# Side-chain changes in an antibody Fv modelled against ribonuclease P protein

The target, the ribonuclease P protein component of a Marinimicrobia bacterium: MKASKSLYFRDLSFKYSKSSRPEMGLIVSKKYGNAVQRNLFKRRCRSIFKSIIVDRAIGCALVVRPKKRGVTYISIKESFNSIYDKLSN

The starting Fv, with heavy (HC) and light (LC) variable domains: VH: QVQLQQSGAEVKKPGSSVKVSCKASGGSSDFYPISWVRQAPGQGLEWMGGIFLIDGSTNYAQKFQGRVTITADESTSTAYMELSSLRSEDTAVYYCAQGNLFNWALDYWGKGTLVTVSS VL: SYVLTQPPSASGTPGQRVAISCSGSNSDSDASPIHWYQQLPGAAPKLLIYSYTKRASGVPDRFSGSNSGTSASLAISRLQSEDEADYYCAAWDDADLVHVFGGGTKVTVL

Modelled complex:
Amino acid sequence: MKASKSLYFRDLSFKYSKSSRPEMGLIVSKKYGNAVQRNLFKRRCRSIFKSIIVDRAIGCALVVRPKKRGVTYISIKESFNSIYDKLSN
Amino acid sequence: QVQLQQSGAEVKKPGSSVKVSCKASGGSSDFYPISWVRQAPGQGLEWMGGIFLIDGSTNYAQKFQGRVTITADESTSTAYMELSSLRSEDTAVYYCAQGNLFNWALDYWGKGTLVTVSS
Amino acid sequence: SYVLTQPPSASGTPGQRVAISCSGSNSDSDASPIHWYQQLPGAAPKLLIYSYTKRASGVPDRFSGSNSGTSASLAISRLQSEDEADYYCAAWDDADLVHVFGGGTKVTVL
């Protein structure tokens, strides 16, 4: 097992480790927003994680935290694409 | 295959503090969070707090905020839970457990450490 | 804060079915799916059911979990004497970033 690593992309921070199965933890505190806003962010992260990491069979475990309020769908997607590029090489 | 080895039982006086250790081995032991859960005699399970070993970040249950300090030694894959200002109602078995990131279930548990607070 | 509520006890005779409910408070709807832990007498808890319905490794299929919305139920079919234990539901509370346990249900096999 390799030690995990921290990566920061725009509006998100990632910790990651190699894993035989894709796995993601989301840590979204009340500082991010109300329940509706937090759930929207989490739902977007899960969808993007599925399409970019899970569907492409990348074996990693991620912990994801937003670095600011109001993180957009596009910002999440770009951040996960950057993680994919990092992990796939 | 993950194993959580806890330190031995302790007897403490009221007003003192106790520090219980939990050494993780096997699997990805330094990535996943370690939680502390206690159980007073005849009572239910009570989550106290947790820590990521890799960077020392912590979350605490409100009830224990200010009395509990959870720390880690990454080089030995060991988490510690220190509870201060002990009272008789702190007599309990203290478990460590390793969680996962997908659903936060506590997958692996230590055998527990009995802490007895008596005068 | 988020609270999980279980009955304090349940009982059945060998071969029968016992079900245990677990309901969450409505103060916050973004808690994780409910998990179930079994604690045999004198032992540490162990994960039994995760994410409402999934059995942990090695758990017999007579243990099953279900949910209706955010409320959960643990069922033990073909009840056996070794099922006499305490059962806890639990969840992660995303609003406060804490784990929450129910009060536990003692199952007695009559």
């Amino acid at each position: 097992m390799k030690a995990s690593k921290s990566l920061y992309f725009r509006d998100l921070s990632f910790k990651y480790s190699k894993s035989s199965r894709p796995e993601m933890g989301l840590i979204v505190s009340k500082k991010y927003g109300n329940a509706v806003q937090r759930n929207l962010f989490k739902r977007r992260c899960r969808s993007i994680f599925k399409s970019i990491i899970v569907d492409r069979a990348i074996g990693c475990a991620l912990v994801v935290r937003p670095k600011k309020r109001g993180v957009t769908y596009i910002s999440i997607k770009e951040s996960f694409n950057s993680i994919y590029d990092k992990l796939s090489n | 295959q993950v194993q959580l080895q806890q330190s031995g039982a302790e007897v403490k006086k009221p007003g003192s503090s106790v520090k219980v250790s939990c050494k993780a081995s096997g699997g990805s032991s330094d990535f996943y969070p370690i939680s502390w859960v206690r159980q007073a005699p005849g009572q239910g399970l009570e989550w106290m707090g947790g820590i990521f070993l890799i960077d020392g970040s912590t979350n605490y249950a409100q009830k224990f905020q200010g009395r509990v300090t959870i720390t880690a030694d990454e080089s030995t894959s060991t988490a510690y839970m220190e509870l201060s200002s002990l009272r008789s109602e702190d007599t309990a078995v203290y478990y460590c457990a390793q969680g996962n990131l997908f659903n936060w279930a506590l997958d692996y548990w230590g055998k527990g450490t009995l802490v007895t607070v008596s005068s | 804060s988020y609270v999980l509520t279980q009955p304090p006890s349940a009982s059945g005779t060998p071969g029968q079915r016992v079900a245990i409910s677990c309901s969450g408070s409505n103060s916050d709807s973004d808690a994780s799916p409910i998990h179930w832990y079994q604690q045999l007498p004198g032992a540490a808890p162990k994960l039994l059911i995760y994410s409402y319905t999934k059995r942990a490794s090695g758990v017999p299929d007579r243990f099953s979990g279900s949910n209706s919305g955010t409320s959960a139920s643990l069922a033990i079919s073909r009840l056996q004497s070794e099922d006499e234990a305490d059962y806890y539901c639990a969840a992660w509370d995303d609003a406060d970033l804490v784990h929450v346990f129910g009060g536990g249900t003692k199952v007695t096999v009559l």

The site included target strands bearing Lys15 to Ser17, Glu23 to Ile27 and Ala61 to Arg65, with neighbouring loops and the helical residues Arg38 and Lys42. Initially, HC side chains lay against the strands, while LC aspartates paired with target Lys30 and Lys42. Numbering was sequential along each chain rather than by an antibody scheme.

Every structure and binding verdict here came from computed models of the interface, not from measurement. Each variant was compared with the baseline, the best design up to that point.

## 1. HC phenylalanine 31 to glutamate

Changing HC phenylalanine 31 to glutamate gave a poorer predicted binder. In CDR-H1, the ring had rested against target Ser4, Lys15, Tyr16, Ser17, Ala61 and Val63; the variant could not be placed reliably. A carboxylate was probably costly to bury beside alanine and valine.

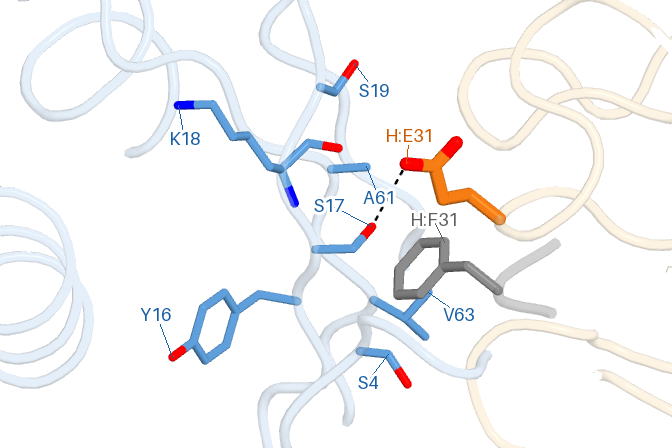
HC Phe31 to glutamate near target Tyr16, Ser17 and Val63, with the old side chain gray, the new one orange and target residues blue. The close-ups each come from a single predicted structure, whose polar contacts are dashed; a bond that most other predictions lack is treated as absent in the text.

## 2. HC phenylalanine 31 to glycine

With HC phenylalanine 31 changed to glycine, the Fv was expected to be a weaker binder. Its position on the target again became uncertain. Since glycine added no charge, losing the ring's nonpolar surface seemed a sufficient explanation, although greater loop flexibility may have contributed.

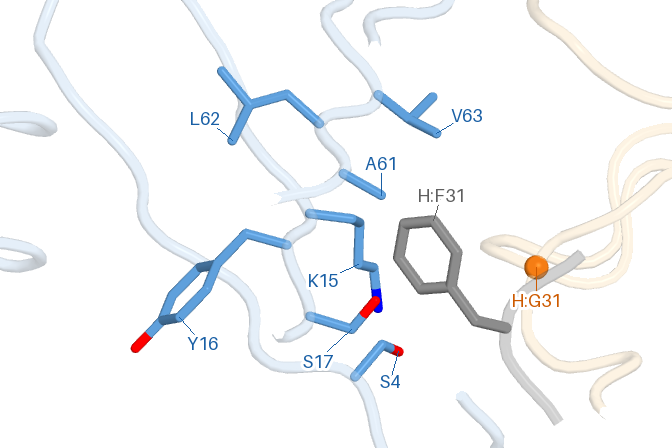
HC Phe31 to glycine, with target Lys15, Tyr16, Ala61 and Val63.

## 3. HC phenylalanine 31 to tyrosine and LC leucine 97 to isoleucine

Together, HC phenylalanine 31 to tyrosine and LC leucine 97 to isoleucine were expected to hurt binding. LC Leu97, in CDR-L3, had leaned against target Ser29. One change added a hydroxyl and the other moved a branch nearer the backbone, but no dependable complex emerged and their effects could not be separated.

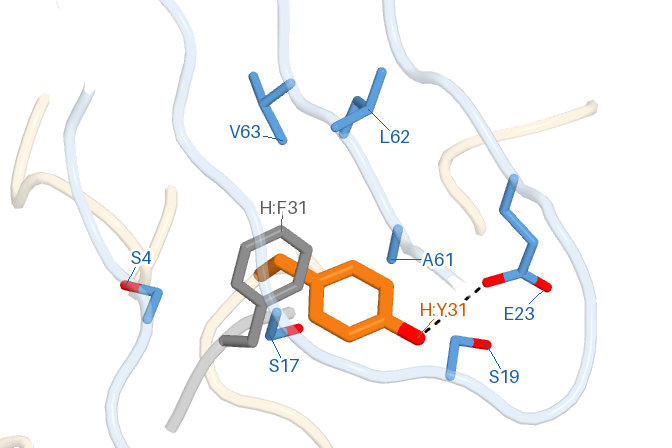
HC Phe31 to tyrosine, with target Ser17, Ser19, Glu23 and Val63.

## 4. HC phenylalanine 31 to tyrosine

Alone, HC phenylalanine 31 to tyrosine also made a poorer predicted binder. The phenylalanine's broad contact gave way to an unresolved binding geometry. Aromatic character was thus insufficient; perhaps the hydroxyl lacked room or a hydrogen-bond partner.

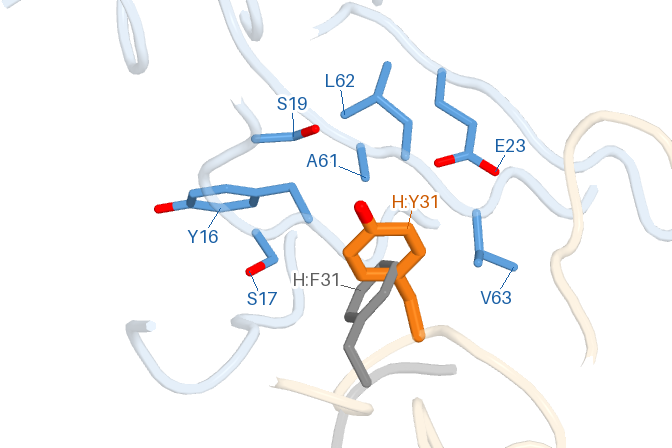
HC Phe31 to tyrosine, laid onto the earlier design's pose, with target Tyr16, Glu23 and Val63.

## 5. HC aspartate 55 to arginine and LC aspartate 30 to serine

The variant combining HC aspartate 55 to arginine with LC aspartate 30 to serine was expected to bind more weakly. HC Asp55, in CDR-H2, had held no consistent contact, while LC Asp30, in CDR-L1, had grazed target Arg38, Asn39 and Lys42. The new complex was too uncertain to interpret. Both changes removed negative charge facing a basic target, a plausible shared cause. The starting design remained the baseline.

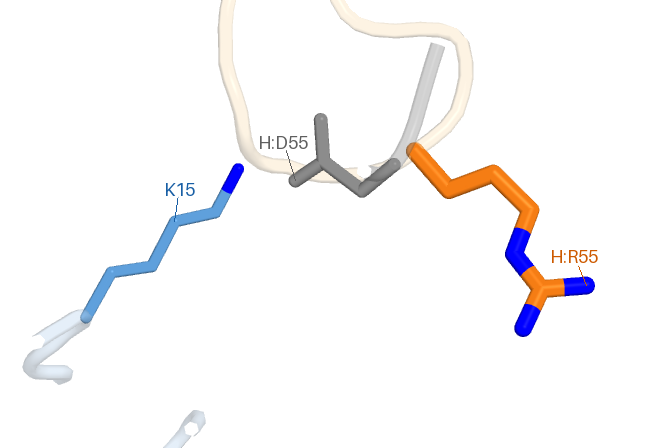
HC Asp55 to arginine, laid onto the earlier design's pose, with target Lys15.

## 6. HC serine 28 to phenylalanine

Changing HC serine 28 to phenylalanine produced a much better predicted binder. The CDR-H1 serine had lacked a stable partner, whereas Phe28 formed a main-chain hydrogen bond with the backbone of target Lys2. HC Phe52 meanwhile left target Ile27. Because the new bond involved no side chain, the ring presumably helped by settling the loop against the target's N-terminus. This variant became the baseline.

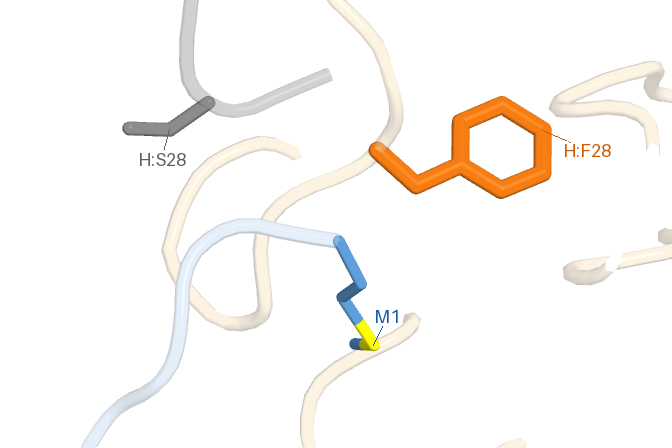
HC Ser28 to phenylalanine beside target Met1, with the old binder laid onto the new pose.

## 7. HC phenylalanine 28 to glutamate

HC phenylalanine 28 to glutamate was expected to hurt considerably. The bond to target Lys2 disappeared, and the glutamate only brushed target Ser17 and Lys18. HC Phe102 lost target Ala61. New contacts from HC Phe31, Phe52 and Ser57 to target Leu62, Ile27 and Arg65, respectively, did not compensate, suggesting that the N-terminal attachment mattered more.

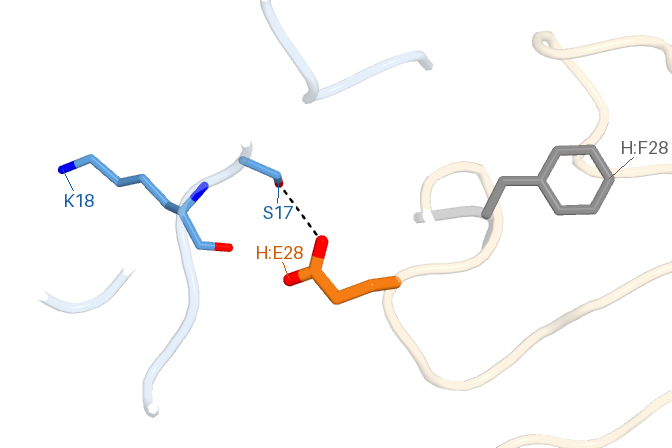
HC Phe28 to glutamate near target Ser17 and Lys18, with the old binder laid onto the new pose.

## 8. HC phenylalanine 31 to leucine and LC aspartate 28 to leucine

A far poorer predicted binder resulted from HC phenylalanine 31 to leucine plus LC aspartate 28 to leucine. HC Leu31 kept only target Val63 of the ring's partners, and LC Leu28 lost the aspartate's contact with target Ala35. HC Asp30 also lost its hydrogen bond to target Ser4, and LC Lys54 approached the like-charged target Arg21. Leucine appeared too small to replace the ring, though neither change could be blamed alone.

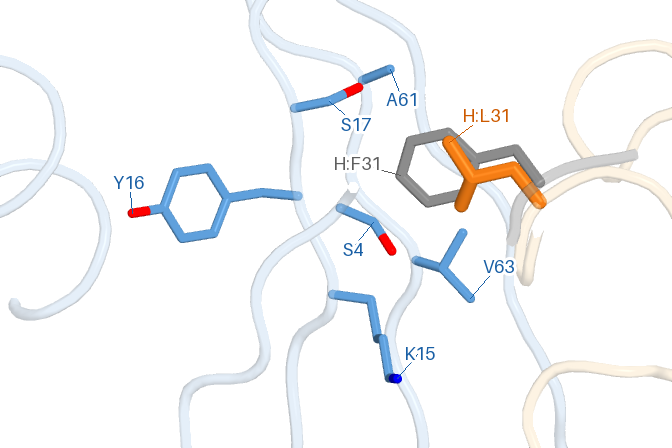
HC Phe31 to leucine, with target Ser4, Lys15, Tyr16 and Val63.

## 9. HC phenylalanine 31 to glutamate, with HC Phe28 present

On this baseline, HC phenylalanine 31 to glutamate was expected to give a much weaker binder. The ring's contacts with target Ser4, Lys15, Tyr16, Ala61 and Val63 gave way to an uncertain placement. HC Phe28 apparently could not substitute for this anchor.

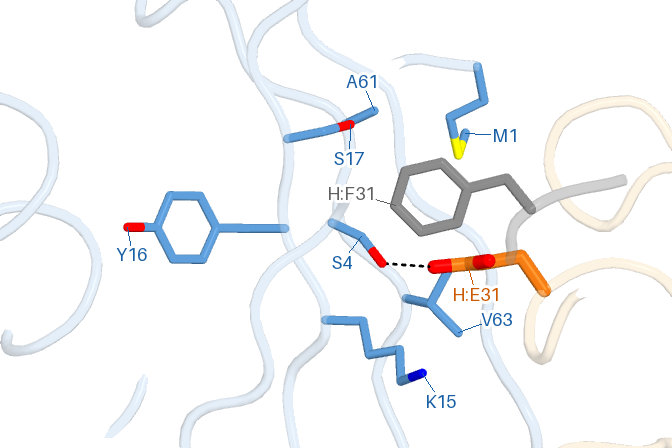
HC Phe31 to glutamate, with target Met1, Ser4, Tyr16 and Val63.

## 10. HC phenylalanine 102 to glutamine

Changing HC phenylalanine 102 to glutamine left predicted binding about level. The CDR-H3 ring had covered target Glu23, Met24, Ala61 and Val63; glutamine merely skimmed Glu23, and HC Leu101 lost Val63. However, HC Phe31 gained target Ser17 and Leu62, and HC Tyr32 hydrogen-bonded to Glu23, possibly offsetting the losses. The baseline was retained.

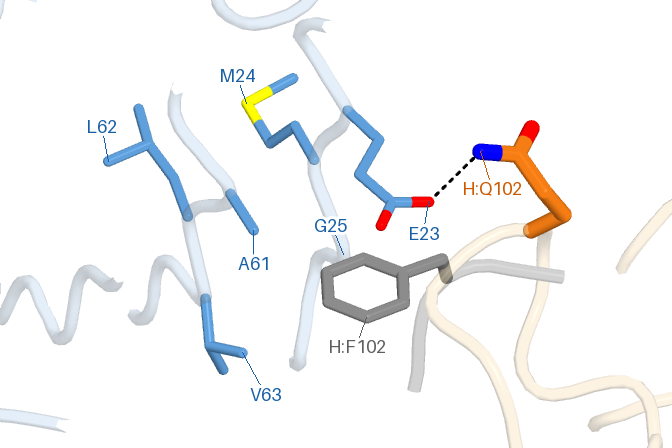
HC Phe102 to glutamine, with target Glu23, Met24, Ala61 and Val63.

## 11. HC isoleucine 54 to phenylalanine

With HC isoleucine 54 changed to phenylalanine, the Fv was expected to be a stronger binder. The CDR-H2 isoleucine had contacted target Lys15 and Val63; the ring kept Lys15 and exchanged Val63 for Ile27 and Arg65. HC Phe31 gained target Ser17 and Leu62, and HC Phe52 regained Ile27. A flat ring probably suited both the isoleucine and the long aliphatic stems of the basic residues. The change was carried forward.

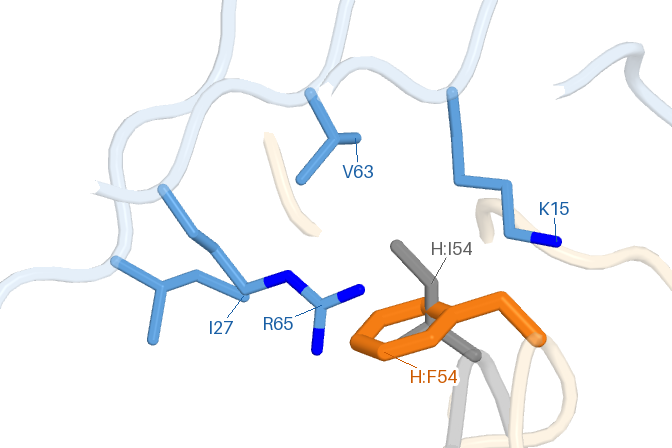
HC Ile54 to phenylalanine, with target Lys15, Ile27, Val63 and Arg65.

## 12. HC phenylalanine 28 to leucine and HC phenylalanine 52 to tyrosine

Pairing HC phenylalanine 28 to leucine with HC phenylalanine 52 to tyrosine was expected to hurt greatly. Neither new residue engaged the target consistently, forfeiting the Lys2 backbone bond and the CDR-H2 ring's contact with Ile27. HC Asp30, LC Asp28 and LC Asp94 also lost contacts with target Ser4, Arg38 and Ile27, respectively. This suggested a general loosening, attributable to either change or both.

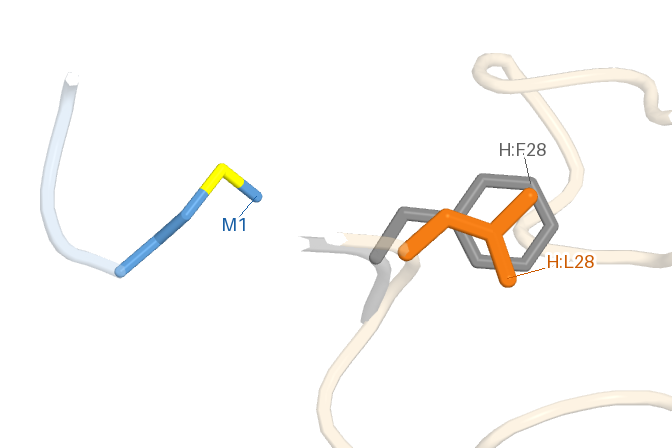
HC Phe28 to leucine, with target Met1.

## 13. HC phenylalanine 52 to leucine and LC aspartate 28 to glycine

HC phenylalanine 52 to leucine, made with LC aspartate 28 to glycine, gave a much poorer predicted binder. Leucine still reached target Ile27, but glycine could not keep the salt bridge to target Arg38. HC Asp30 swapped its bond to target Ser4 for a salt bridge with Lys15, while HC Phe31 lost target Leu62 and LC Asp94 lost Ile27. A smaller HC side chain and a looser CDR-L1 may both have contributed.

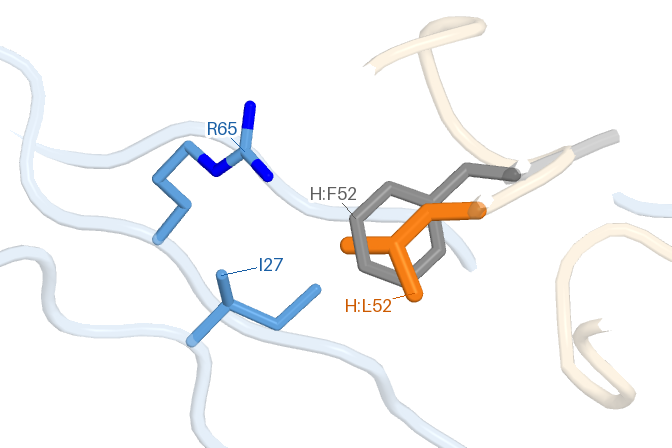
HC Phe52 to leucine, with target Ile27 and Arg65.

## 14. HC proline 33 to aspartate and HC serine 57 to threonine

Jointly, HC proline 33 to aspartate and HC serine 57 to threonine were expected to help. Neither position, in CDR-H1 and CDR-H2 respectively, held a lasting target contact before or after, and LC Asp28 lost its salt bridge to target Arg38. The contacts therefore did not explain the gain. Both changes entered the baseline.

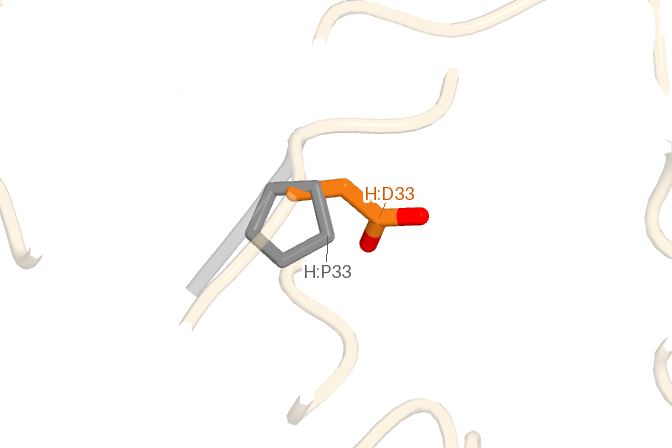
HC Pro33 to aspartate, with no target residue close enough to be drawn.

## 15. LC serine 29 to leucine

Changing LC serine 29 to leucine was expected to weaken binding. The CDR-L1 serine had lightly touched target Ala35 and Asn39; leucine retained only a glancing contact with Asn39. LC Asp94 lost its contacts with target Ile27 and Val28, including a hydrogen bond to the Val28 backbone. The added bulk may have displaced neighbouring CDR-L3.

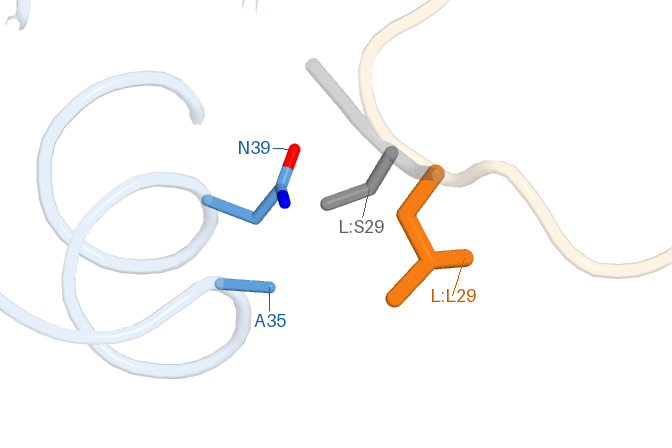
LC Ser29 to leucine, with target Ala35 and Asn39.

## The resulting design and the target's preferences

Variant 14 was the best overall, a far better predicted binder than the start, with a confidently modelled interface. It carried HC Phe28, Asp33, Phe54 and Thr57.

Its sequence: VH: QVQLQQSGAEVKKPGSSVKVSCKASGGFSDFYDISWVRQAPGQGLEWMGGIFLFDGTTNYAQKFQGRVTITADESTSTAYMELSSLRSEDTAVYYCAQGNLFNWALDYWGKGTLVTVSS VL: SYVLTQPPSASGTPGQRVAISCSGSNSDSDASPIHWYQQLPGAAPKLLIYSYTKRASGVPDRFSGSNSGTSASLAISRLQSEDEADYYCAAWDDADLVHVFGGGTKVTVL

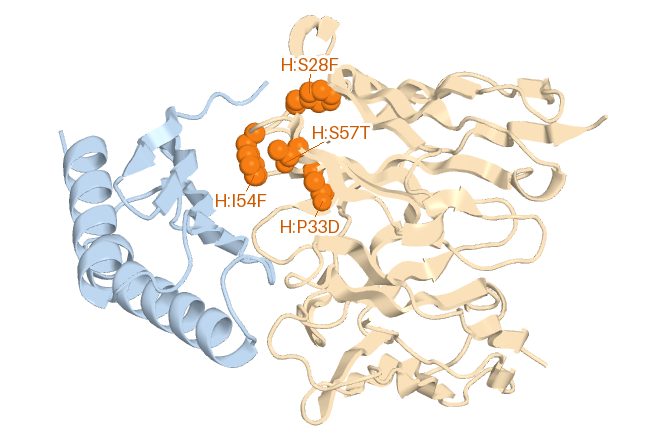
The final complex, with the target pale blue, the binder pale orange and side chains differing from the start as orange spheres.

The predictions favored aromatic HC side chains across the target's strands and N-terminus. HC position 31 preferred phenylalanine, spanning target Ser4, Lys15 to Ser17 and Ala61 to Val63; glutamate, glycine and tyrosine each fared worse. Phenylalanine was also favored at HC 28, finally resting on target Met1, and at HC 54, against target Lys15, Ile27 and Arg65. HC Phe52 and Trp104 covered Ile27, although position 52 was never changed alone. HC 102 tolerated glutamine.

Around this core, the models placed acidic residues opposite the target's basic ones: HC Asp55 with Arg65, LC Asp30 with Arg38 and Lys42, LC Asp94 with Lys42, and LC Asp96 with Lys30. These rested on weaker evidence, since no aspartate was changed in isolation. Overall, the predictions favored keeping this acidic rim and avoiding glutamate at HC 28, smaller or more polar side chains at HC 31, and leucine's bulk at LC 29.